Substitutions in an antibody Fv against a Bacteroidota Clp protease subunit

The starting design was an antibody Fv set against helices and loops of the ATP-dependent Clp protease proteolytic subunit from Bacteroidota. All structures and binding effects described here were computed, and none is an experimental finding.

Target: MVTDNSAGSERAYDIYSLLLKERIIFLGESINETTAALVVAQLIYLNSVDTNQTINLYIQSPGGVVYSGMAIYDTMKMMKAPVATYAVGFTGSMATFLLSAGDKGMRYALPHATVHMHPTGGGSKGYTEDVRIATREQERLQTQIFYLMGKHTGHTWKEIEEFFLRDKYLNAQEAKEYGIVDEVMGDADDLVVLNNAELDIHLMTGNN

Starting design: VH: EVQLVESGGGLVQPGGSLRLSCAASGFDFSKYSIHWVRQAPGKGLEWVASINLIFNTQYYADSVKGRFTISADTSKNTAYLQMNSLRAEDTAVYYCARSKGPYGMDYWGQGTLVTVSS VL: DIQMTQSPSSLSASVGDRVTITCRASQSIDDDLAWYQQKPGKAPKLLIYSARRLQSGVPSRFSGSRSGTDFTLTISSLQPEDFATYYCQQGEDGIYTFGQGTKVEIK

Structure prediction before any mutation:
């Protein structure tokens, strides 16, 4: 039975239709072929409806598949309409790359968003030559991402490489200071960050 | 108010040395890049050197590599350009400027004149 | 190093004219292009960053655009205070290059 008896599922379709009318795309999942195909389709649709009005991409995602992230990225950069990006909750890895890729001046973080860059990971399996080919491809993609993110943030690709090795969690203001976003939405004066092991103080920040 | 004030310019003989200073105020110096840009009399702008204070990384134009050194003292909010083995073609007004992220060089000092002649 | 070829080297215009200045990069620099205005005896002033973004406090008659490696600064209606020299600038991978400059003079 394909009839969705879940009010949440039916409401999700209604909500997405309403969001599209307001030119809002919500990337709220890991980035893979399925989620990327949806975001790409929504970008193309909104740009075809109006090439002058801002497309708003809300991002709450830990990242995911690099090829899928690049598909979204390339599509964002081909739009005639401006693409604004918004960090919501947690944004990491490839999602942070997409966050930084919004039109300059239109990249935002909500006040309590966390922005994270992971050290690069991955592995290869198979015959020796297959492993070597896969490793070269991973290195090519990584360098491309570092270079592009350098352009987005105003740092060199070597500085971005150094940043990735640090495995940092950034609050909204720090994301702005590093050049990942342009503005923090609202005022986040009450942010408290655990940074003193002697005190053993823990923040109650919800999904942190 | 954001200010950048250059000092240390003057007359020097070829092969000599000079150190320029750029005193910064009105902003968090440690979160910016600082640039030296020069302009020979009647000529255009030429970038000389930069320091990214977030990463403590330095960059130089090919024309000055090995002769000039950019540095900073964050406790004094001051950047420096040490110029060695000066040549006649180094004669210029030297500006310092700041930048943050992808936003361009938004504040510049008034410049300090360096003249290299016999 | 990336070369920035700016044209024209000078132009004469009257108040109210539309003025267009171009820069060409020798290779792709994406949107990493800034425009500066400089008056005699003064430091440069940032007008446009990231090819199209207007710096705070800059009049809306200034605009920037990009087509591939060609970048354009436009002044839609020239004002008396706009007579100056204009420079483009790129900063690919921490290495900066300015165009040669365009002097805008009163006709």
């Amino acid at each position: 039975m394909v009839t969705d008896n879940s009010a949440g599922s039916e409401r999700a379709y209604d909500i997405y239709s309403l969001l599209l009318k307001e030119r809002i795309i919500f990337l709220g999942e890991s980035i893979n072929e399925t989620t990327a195909a949806l975001v790409v389709a929504q970008l193309i649709y909104l740009n075809s409806v109006d090439t002058n009005q801002t497309i708003n991409l809300y991002i709450q995602s830990p990242g995911g598949v690099v090829y899928s992230g690049m598909a979204i990225y390339d599509t964002m950069k081909m739009m005639k309409a401006p693409v604004a990006t918004y960090a919501v909750g947690f944004t990491g890895s490839m999602a942070t790359f997409l966050l930084s890729a919004g039109d300059k001046g239109m990249r935002y973080a909500l006040p309590h968003a966390t922005v994270h860059m992971h050290p690069t990971g991955g592995g290869s399996k198979g015959y020796t030559e297959d492993v070597r080919i896969a490793t070269r491809e991973q290195e090519r993609l990584q360098t491309q991402i570092f270079y592009l993110m350098g352009k987005h943030t105003g740092h060199t690709w070597k500085e971005i490489e150094e940043f990735f090795l640090r495995d940092k969690y950034l609050n909204a203001q720090e994301a702005k200071e590093y050049g990942i976003v342009d503005e923090v939405m609202g005022d986040a004066d009450d942010l408290v960050v655990l940074n003193n092991a002697e005190l053993d103080i823990h923040l109650m920040t919800g999904n942190n | 108010e954001v200010q950048l004030v250059e000092s240390g310019g003057g007359l020097v003989q070829p092969g000599g040395s000079l150190r320029l200073s750029c005193a910064a105020s009105g902003f968090d110096f440690s979160k910016y890049s600082i640039h030296w840009v020069r302009q020979a009399p009647g000529k255009g702008l030429e970038w000389v050197a930069s320091i990214n204070l977030i990463f403590n990384t330095q960059y130089y134009a090919d024309s000055v590599k090995g002769r000039f050194t950019i540095s900073a003292d964050t406790s004094k909010n001051t950047a420096y350009l040490q110029m060695n083995s000066l040549r006649a073609e180094d004669t210029a007004v030297y500006y310092c400027a700041r930048s943050k992220g992808p936003y361009g060089m938004d504040y510049w000092g008034q410049g300090t004149l360096v003249t290299v002649s016999s | 190093d990336i070369q920035m070829t700016q044209s024209p080297s000078s132009l004469s215009a009257s108040v109210g004219d539309r003025v267009t200045i171009t820069c060409r990069a020798s290779q792709s620099i994406d949107d990493d292009l800034a425009w500066y205005q400089q008056k005699p005896g003064k430091a440069p002033k940032l007008l446009i960053y990231s090819a199209r973004r207007l710096q705070s406090g800059v009049p809306s008659r200034f605009s920037g655009s990009r087509s591939g490696t060609d970048f354009t600064l436009t002044i839609s209606s020239l004002q008396p205070e706009d007579f100056a020299t204009y420079y483009c600038q790129q900063g690919e991978d921490g290495i900066y290059t300015f165009g040669q400059g365009t002097k805008v003079e009163i006709k």

Numbering runs sequentially along each chain. Binder residues are marked VH or VL, and unmarked residues are the target's. In VH, CDR-H2 gathered around H155, T156 and E159, while CDR-H3 reached K104, E177 and D182. In VL, CDR-L2 faced D103 and K104, and CDR-L1 and CDR-L3 met K151 with acidic side chains. Each mutant was built on the baseline, the best design up to that point, and compared with it.

The first mutant was VH T57Y, in CDR-H2, where the threonine hydrogen-bonded to E159 and lay against it. In the presence of T57Y, predicted binding was greatly diminished. The tyrosine touched K158, E159 and E162, but its hydrogen bond went to E162. A short side chain probably places its hydroxyl better for E159.

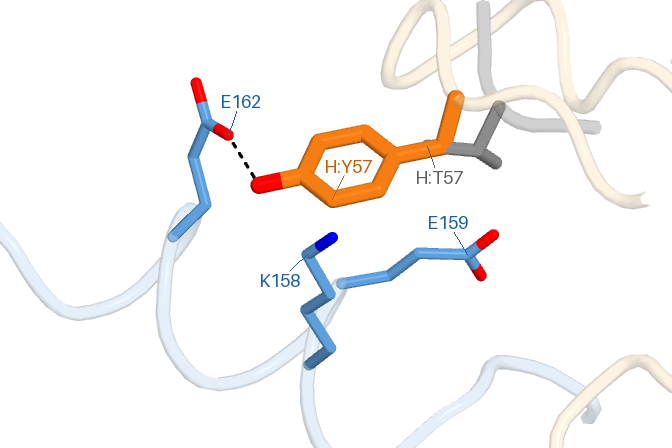
VH T57Y beside K158, E159 and E162, with the old side chain gray, the new one orange and target residues blue. In every panel, a dashed line is a polar contact in that particular model; the description keeps to bonds found in a majority of the models.

VL S28N replaced a CDR-L1 serine with no lasting target contact. Summary for S28N: a neutral change in the prediction. The asparagine did not engage the target either.

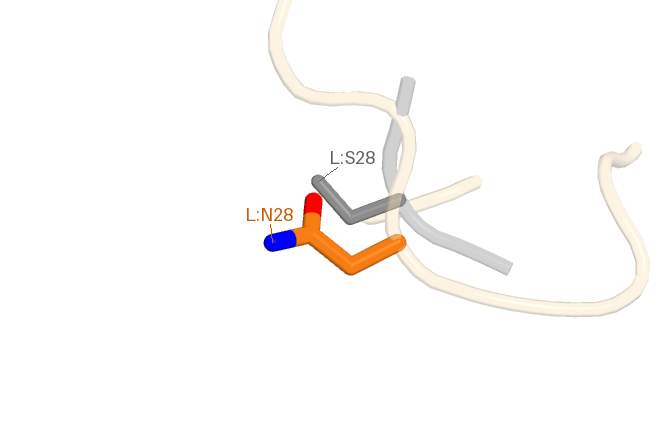
VL S28N, with no target residue near enough to draw.

VH F55Y added a hydroxyl to a CDR-H2 ring that rested against H155, E159 and F163. In this variant, modelled recognition was far poorer than in the baseline. The tyrosine could not be placed reliably, so its contacts were unknown. One possibility is that the hydroxyl lacked room or a polar partner.

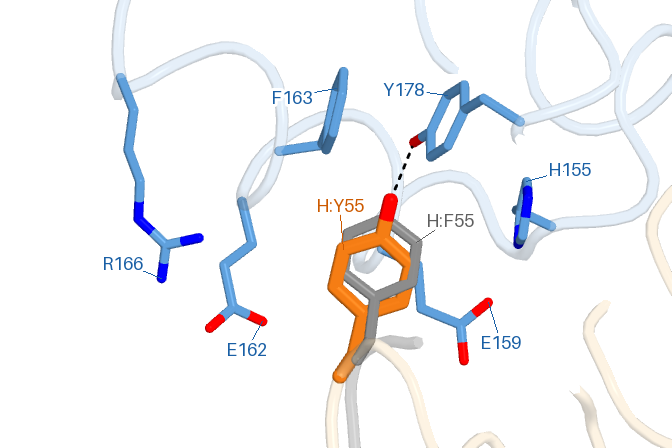
VH F55Y among H155, E159, F163 and Y178.

VL D93E lengthened a CDR-L3 aspartate that only grazed Y147, T156 and W157. With D93E present, predicted binding was enhanced, and the mutant became the baseline. The glutamate packed against all three and hydrogen-bonded to the W157 backbone. Its extra methylene likely brought the carboxylate within reach of the backbone NH.

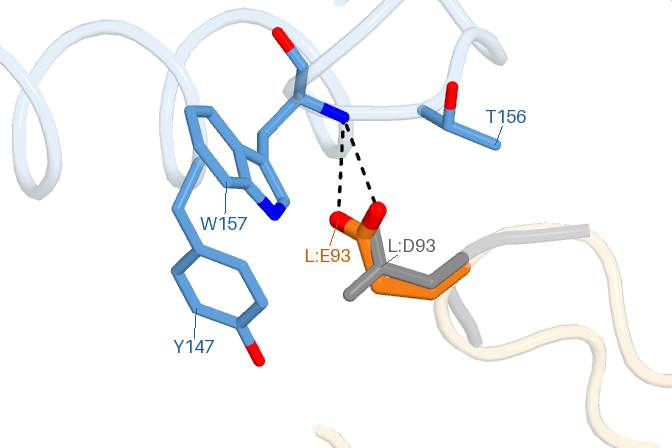
VL D93E beside Y147, T156 and W157.

VL E93L then exchanged that glutamate, with its three neighbors and backbone bond, for a nonpolar residue. Summary for E93L: a predicted setback. Leucine kept only the Y147 contact. Taken with the aspartate, this suggested that the position needed both length and a hydrogen-bond acceptor.

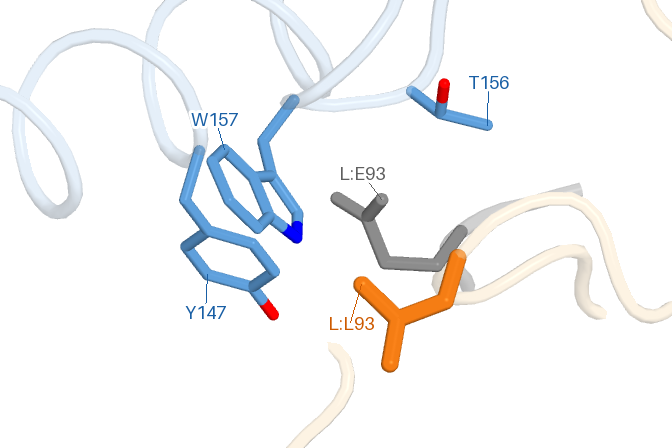
VL E93L beside Y147, T156 and W157.

VH K31N altered a CDR-H1 lysine that leaned on E177. In the K31N variant, computed recognition roughly equalled the baseline's. Asparagine kept the contact, so the positive charge apparently added little.

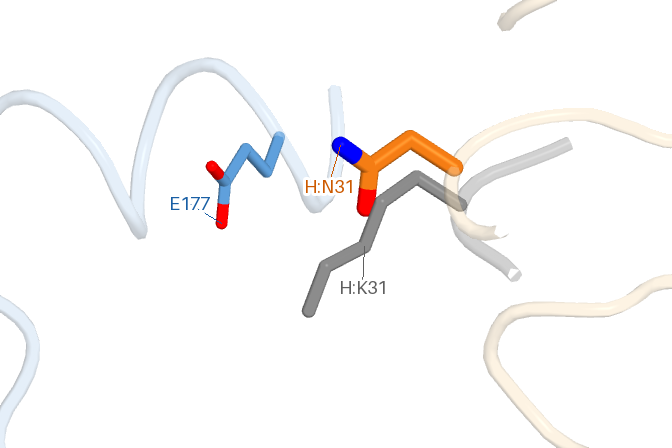
VH K31N next to E177.

VL G94T put a side chain on a CDR-L3 glycine that just brushed T156. In the presence of G94T, predicted binding was diminished. The threonine packed against T156, which did not explain the loss. A beta-branched residue may have strained a loop shape that glycine allowed.

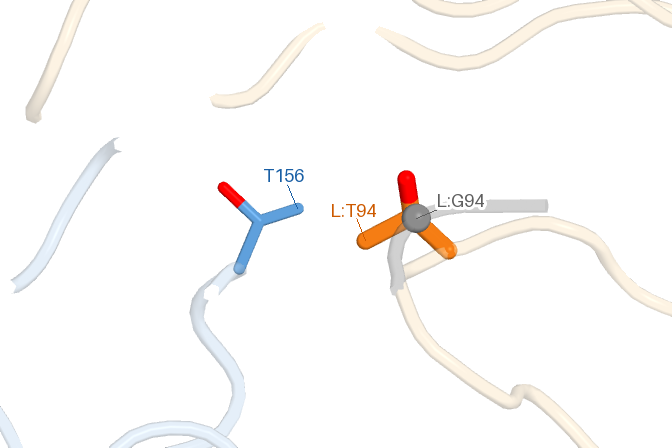
VL G94T next to T156.

VH N52K replaced a CDR-H2 asparagine that hydrogen-bonded to H155 and E159. Summary for N52K: no appreciable change in predicted binding. The lysine kept the H155 bond, reached the G154 backbone and formed a salt bridge with E159, while VL R53 lost its salt bridge to D103. Gains and losses may have cancelled, and the asparagine stayed.

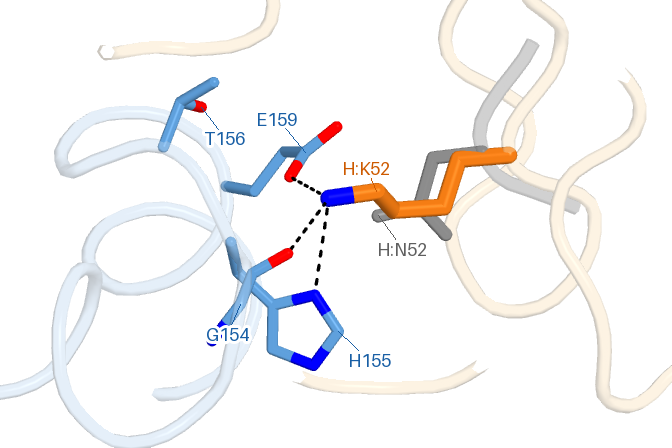
VH N52K with G154, H155, T156 and E159.

VH P102W and VL E92V were made together. The CDR-H3 proline sat against K104, H152 and T153, and the CDR-L3 glutamate had a hydrogen bond to Y147 and a salt bridge to K151. In this variant, modelled recognition was about level with the baseline. The tryptophan touched K104 and T153 and bonded to the H152 backbone, while the valine scarcely reached Y147. Also lost were the hydrogen bond from VH Y103 to D182 and the salt bridges from VL D32 to K151 and VL R53 to D103. The contacts did not explain why so many losses were tolerated, and neither substitution was kept.

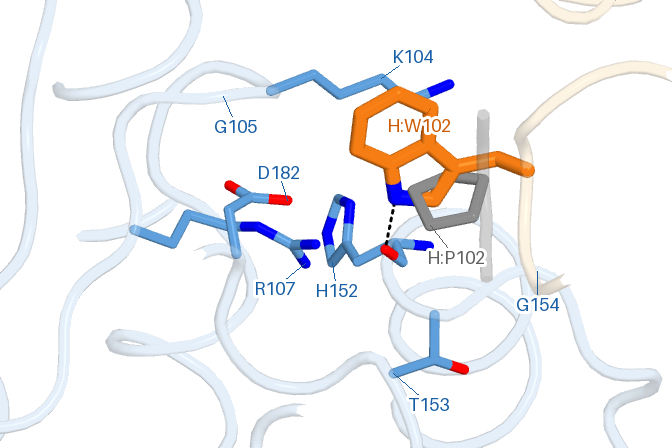
VH P102W near K104, H152, T153 and D182.

VL R53Y replaced a CDR-L2 arginine whose contact in the baseline was a salt bridge to D103. With R53Y present, predicted binding was enhanced, and this became the baseline. The tyrosine hydrogen-bonded to D103 and packed against D103 and K104, and VL R52 regained the D103 salt bridge it had in the starting design. One arginine was probably enough for this aspartate, with a neutral ring better suited to lying beside a lysine.

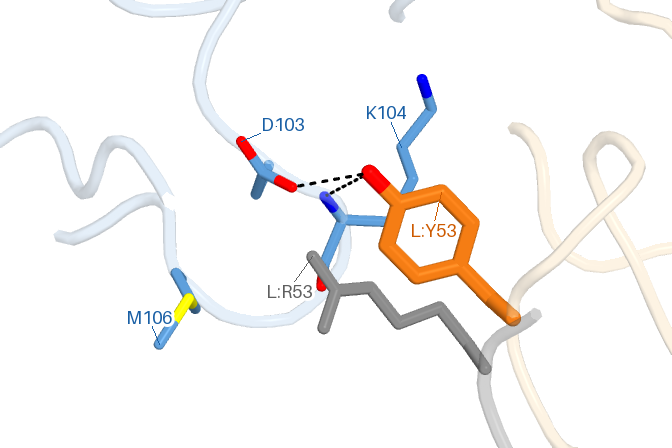
VL R53Y with D103, K104 and M106.

VH Q58T changed a CDR-H2 glutamine that had no consistent target contact. Summary for Q58T: neutral, as computed. The threonine had none either, and the baseline was unchanged.

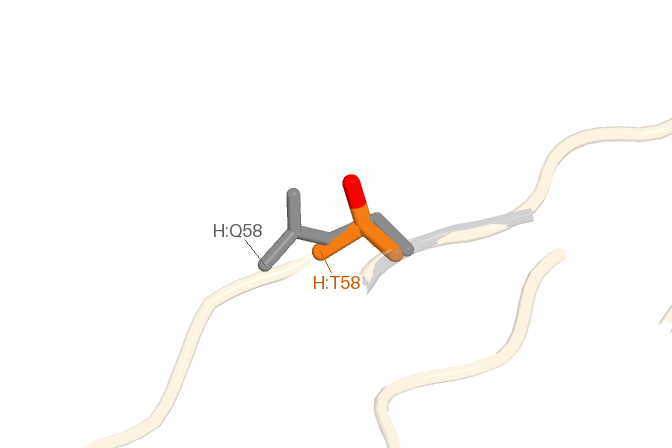
VH Q58T, with no target residue within drawing range.

VH N52R was paired with VH G101S. The asparagine bonded to H155 and E159, and the CDR-H3 glycine lightly touched T153 and G154. In the double mutant, predicted recognition was far poorer than in the baseline. The arginine bonded to the G154 backbone and formed a salt bridge with E159, and the serine bonded to H155 and the T153 and G154 backbones. However, VH F55 left Y178, VH T57 no longer packed on E159, and VL Y53 lost its hydrogen bond to D103. Two larger residues converging on G154 may have shifted the Fv, though neither could be blamed individually.

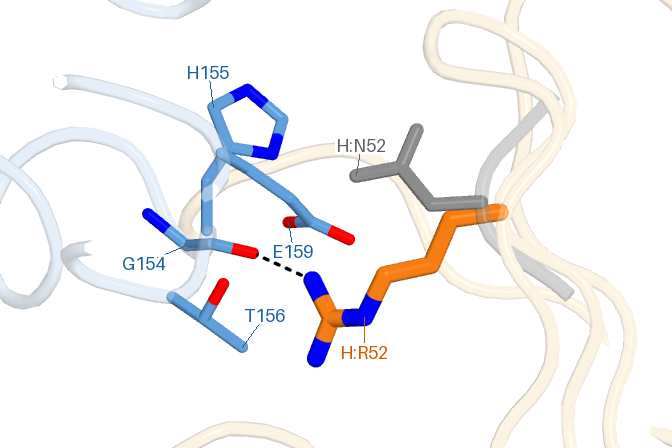
VH N52R with G154, H155, T156 and E159.

VH Y32N, in CDR-H1, was combined with VH Q58T. Neither original residue held a steady target contact. In the presence of both, predicted binding was enhanced, and the pair entered the baseline. The new residues also stayed clear of the target. VH P102 gained contact with T153, while VH F55 lost Y178 and VH K100 lost E177. Since Q58T alone had been neutral, Y32N probably contributed, by itself or through the pairing. The contacts offered no clear reason, although the neighboring loops may have settled differently.

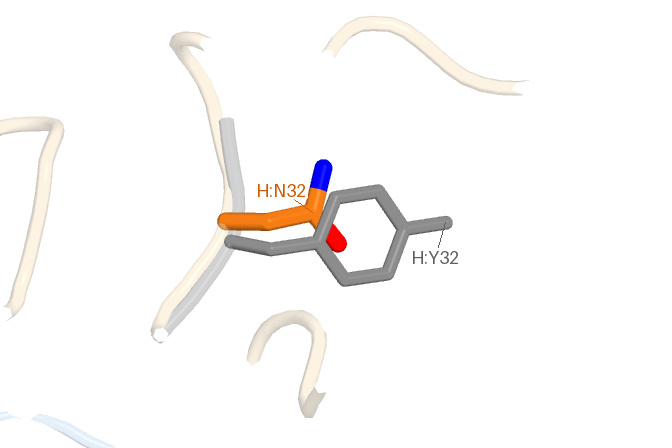
VH Y32N, with no target residue close enough to show.

VH D28T and VL G91Y came together. The CDR-H1 aspartate lay near the like-charged E177, and the CDR-L3 glycine skimmed K151. Summary for the pair: a large predicted setback. Neither new residue held a target contact, and VL Y53 stopped packing against D103. Relieving charge repulsion would ordinarily help, so poor room for the tyrosine was a plausible cause, but the substitutions were not separated.

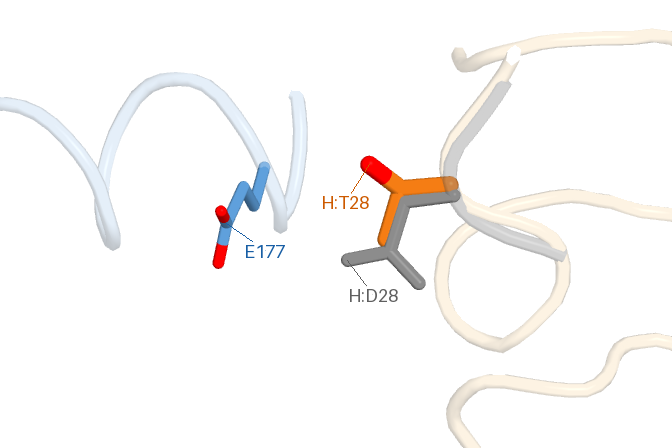
VH D28T near E177.

The best design carried VH Y32N, VH Q58T, VL R53Y and VL D93E. It was predicted to bind far better than the start, and its interface was modelled with confidence.

Final design: VH: EVQLVESGGGLVQPGGSLRLSCAASGFDFSKNSIHWVRQAPGKGLEWVASINLIFNTTYYADSVKGRFTISADTSKNTAYLQMNSLRAEDTAVYYCARSKGPYGMDYWGQGTLVTVSS VL: DIQMTQSPSSLSASVGDRVTITCRASQSIDDDLAWYQQKPGKAPKLLIYSARYLQSGVPSRFSGSRSGTDFTLTISSLQPEDFATYYCQQGEEGIYTFGQGTKVEIK

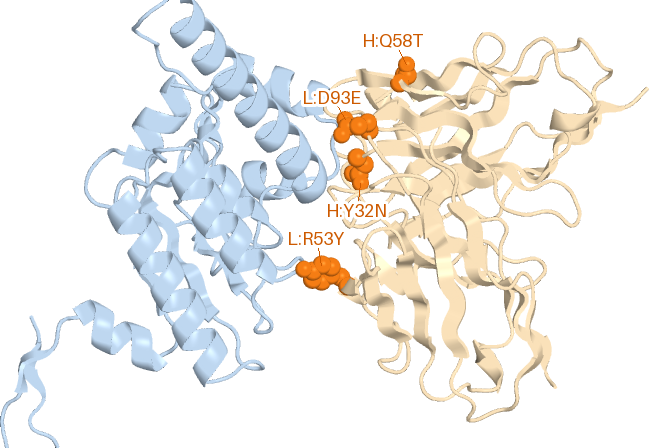
The final complex, with the target pale blue, the binder pale orange and side chains that differ from the start as orange spheres.

For this target, the predictions favored compact hydrogen-bonding residues around E159, at VH N52 and T57, with VH Y59 alongside and phenylalanine at VH 55 against H155 and F163. They favored glutamate at VL 93, long enough to reach the W157 backbone, and tyrosine at VL 53 beside D103 and K104, with VL R52 supplying the salt bridge. The best design also kept VL D32 and E92 at K151 and VH Y103 at D182, although one mutant lost those bonds without a net predicted cost. Away from the interface, VH N32 and T58 were favored as a pair.

The predictions argued against tyrosine at VH 55 or 57, leucine at VL 93 and threonine at VL 94. Every mutant that replaced a glycine at the interface fared worse, though two of the three carried a second substitution. Extra contacts alone were a poor guide to predicted binding, especially when existing ones were lost.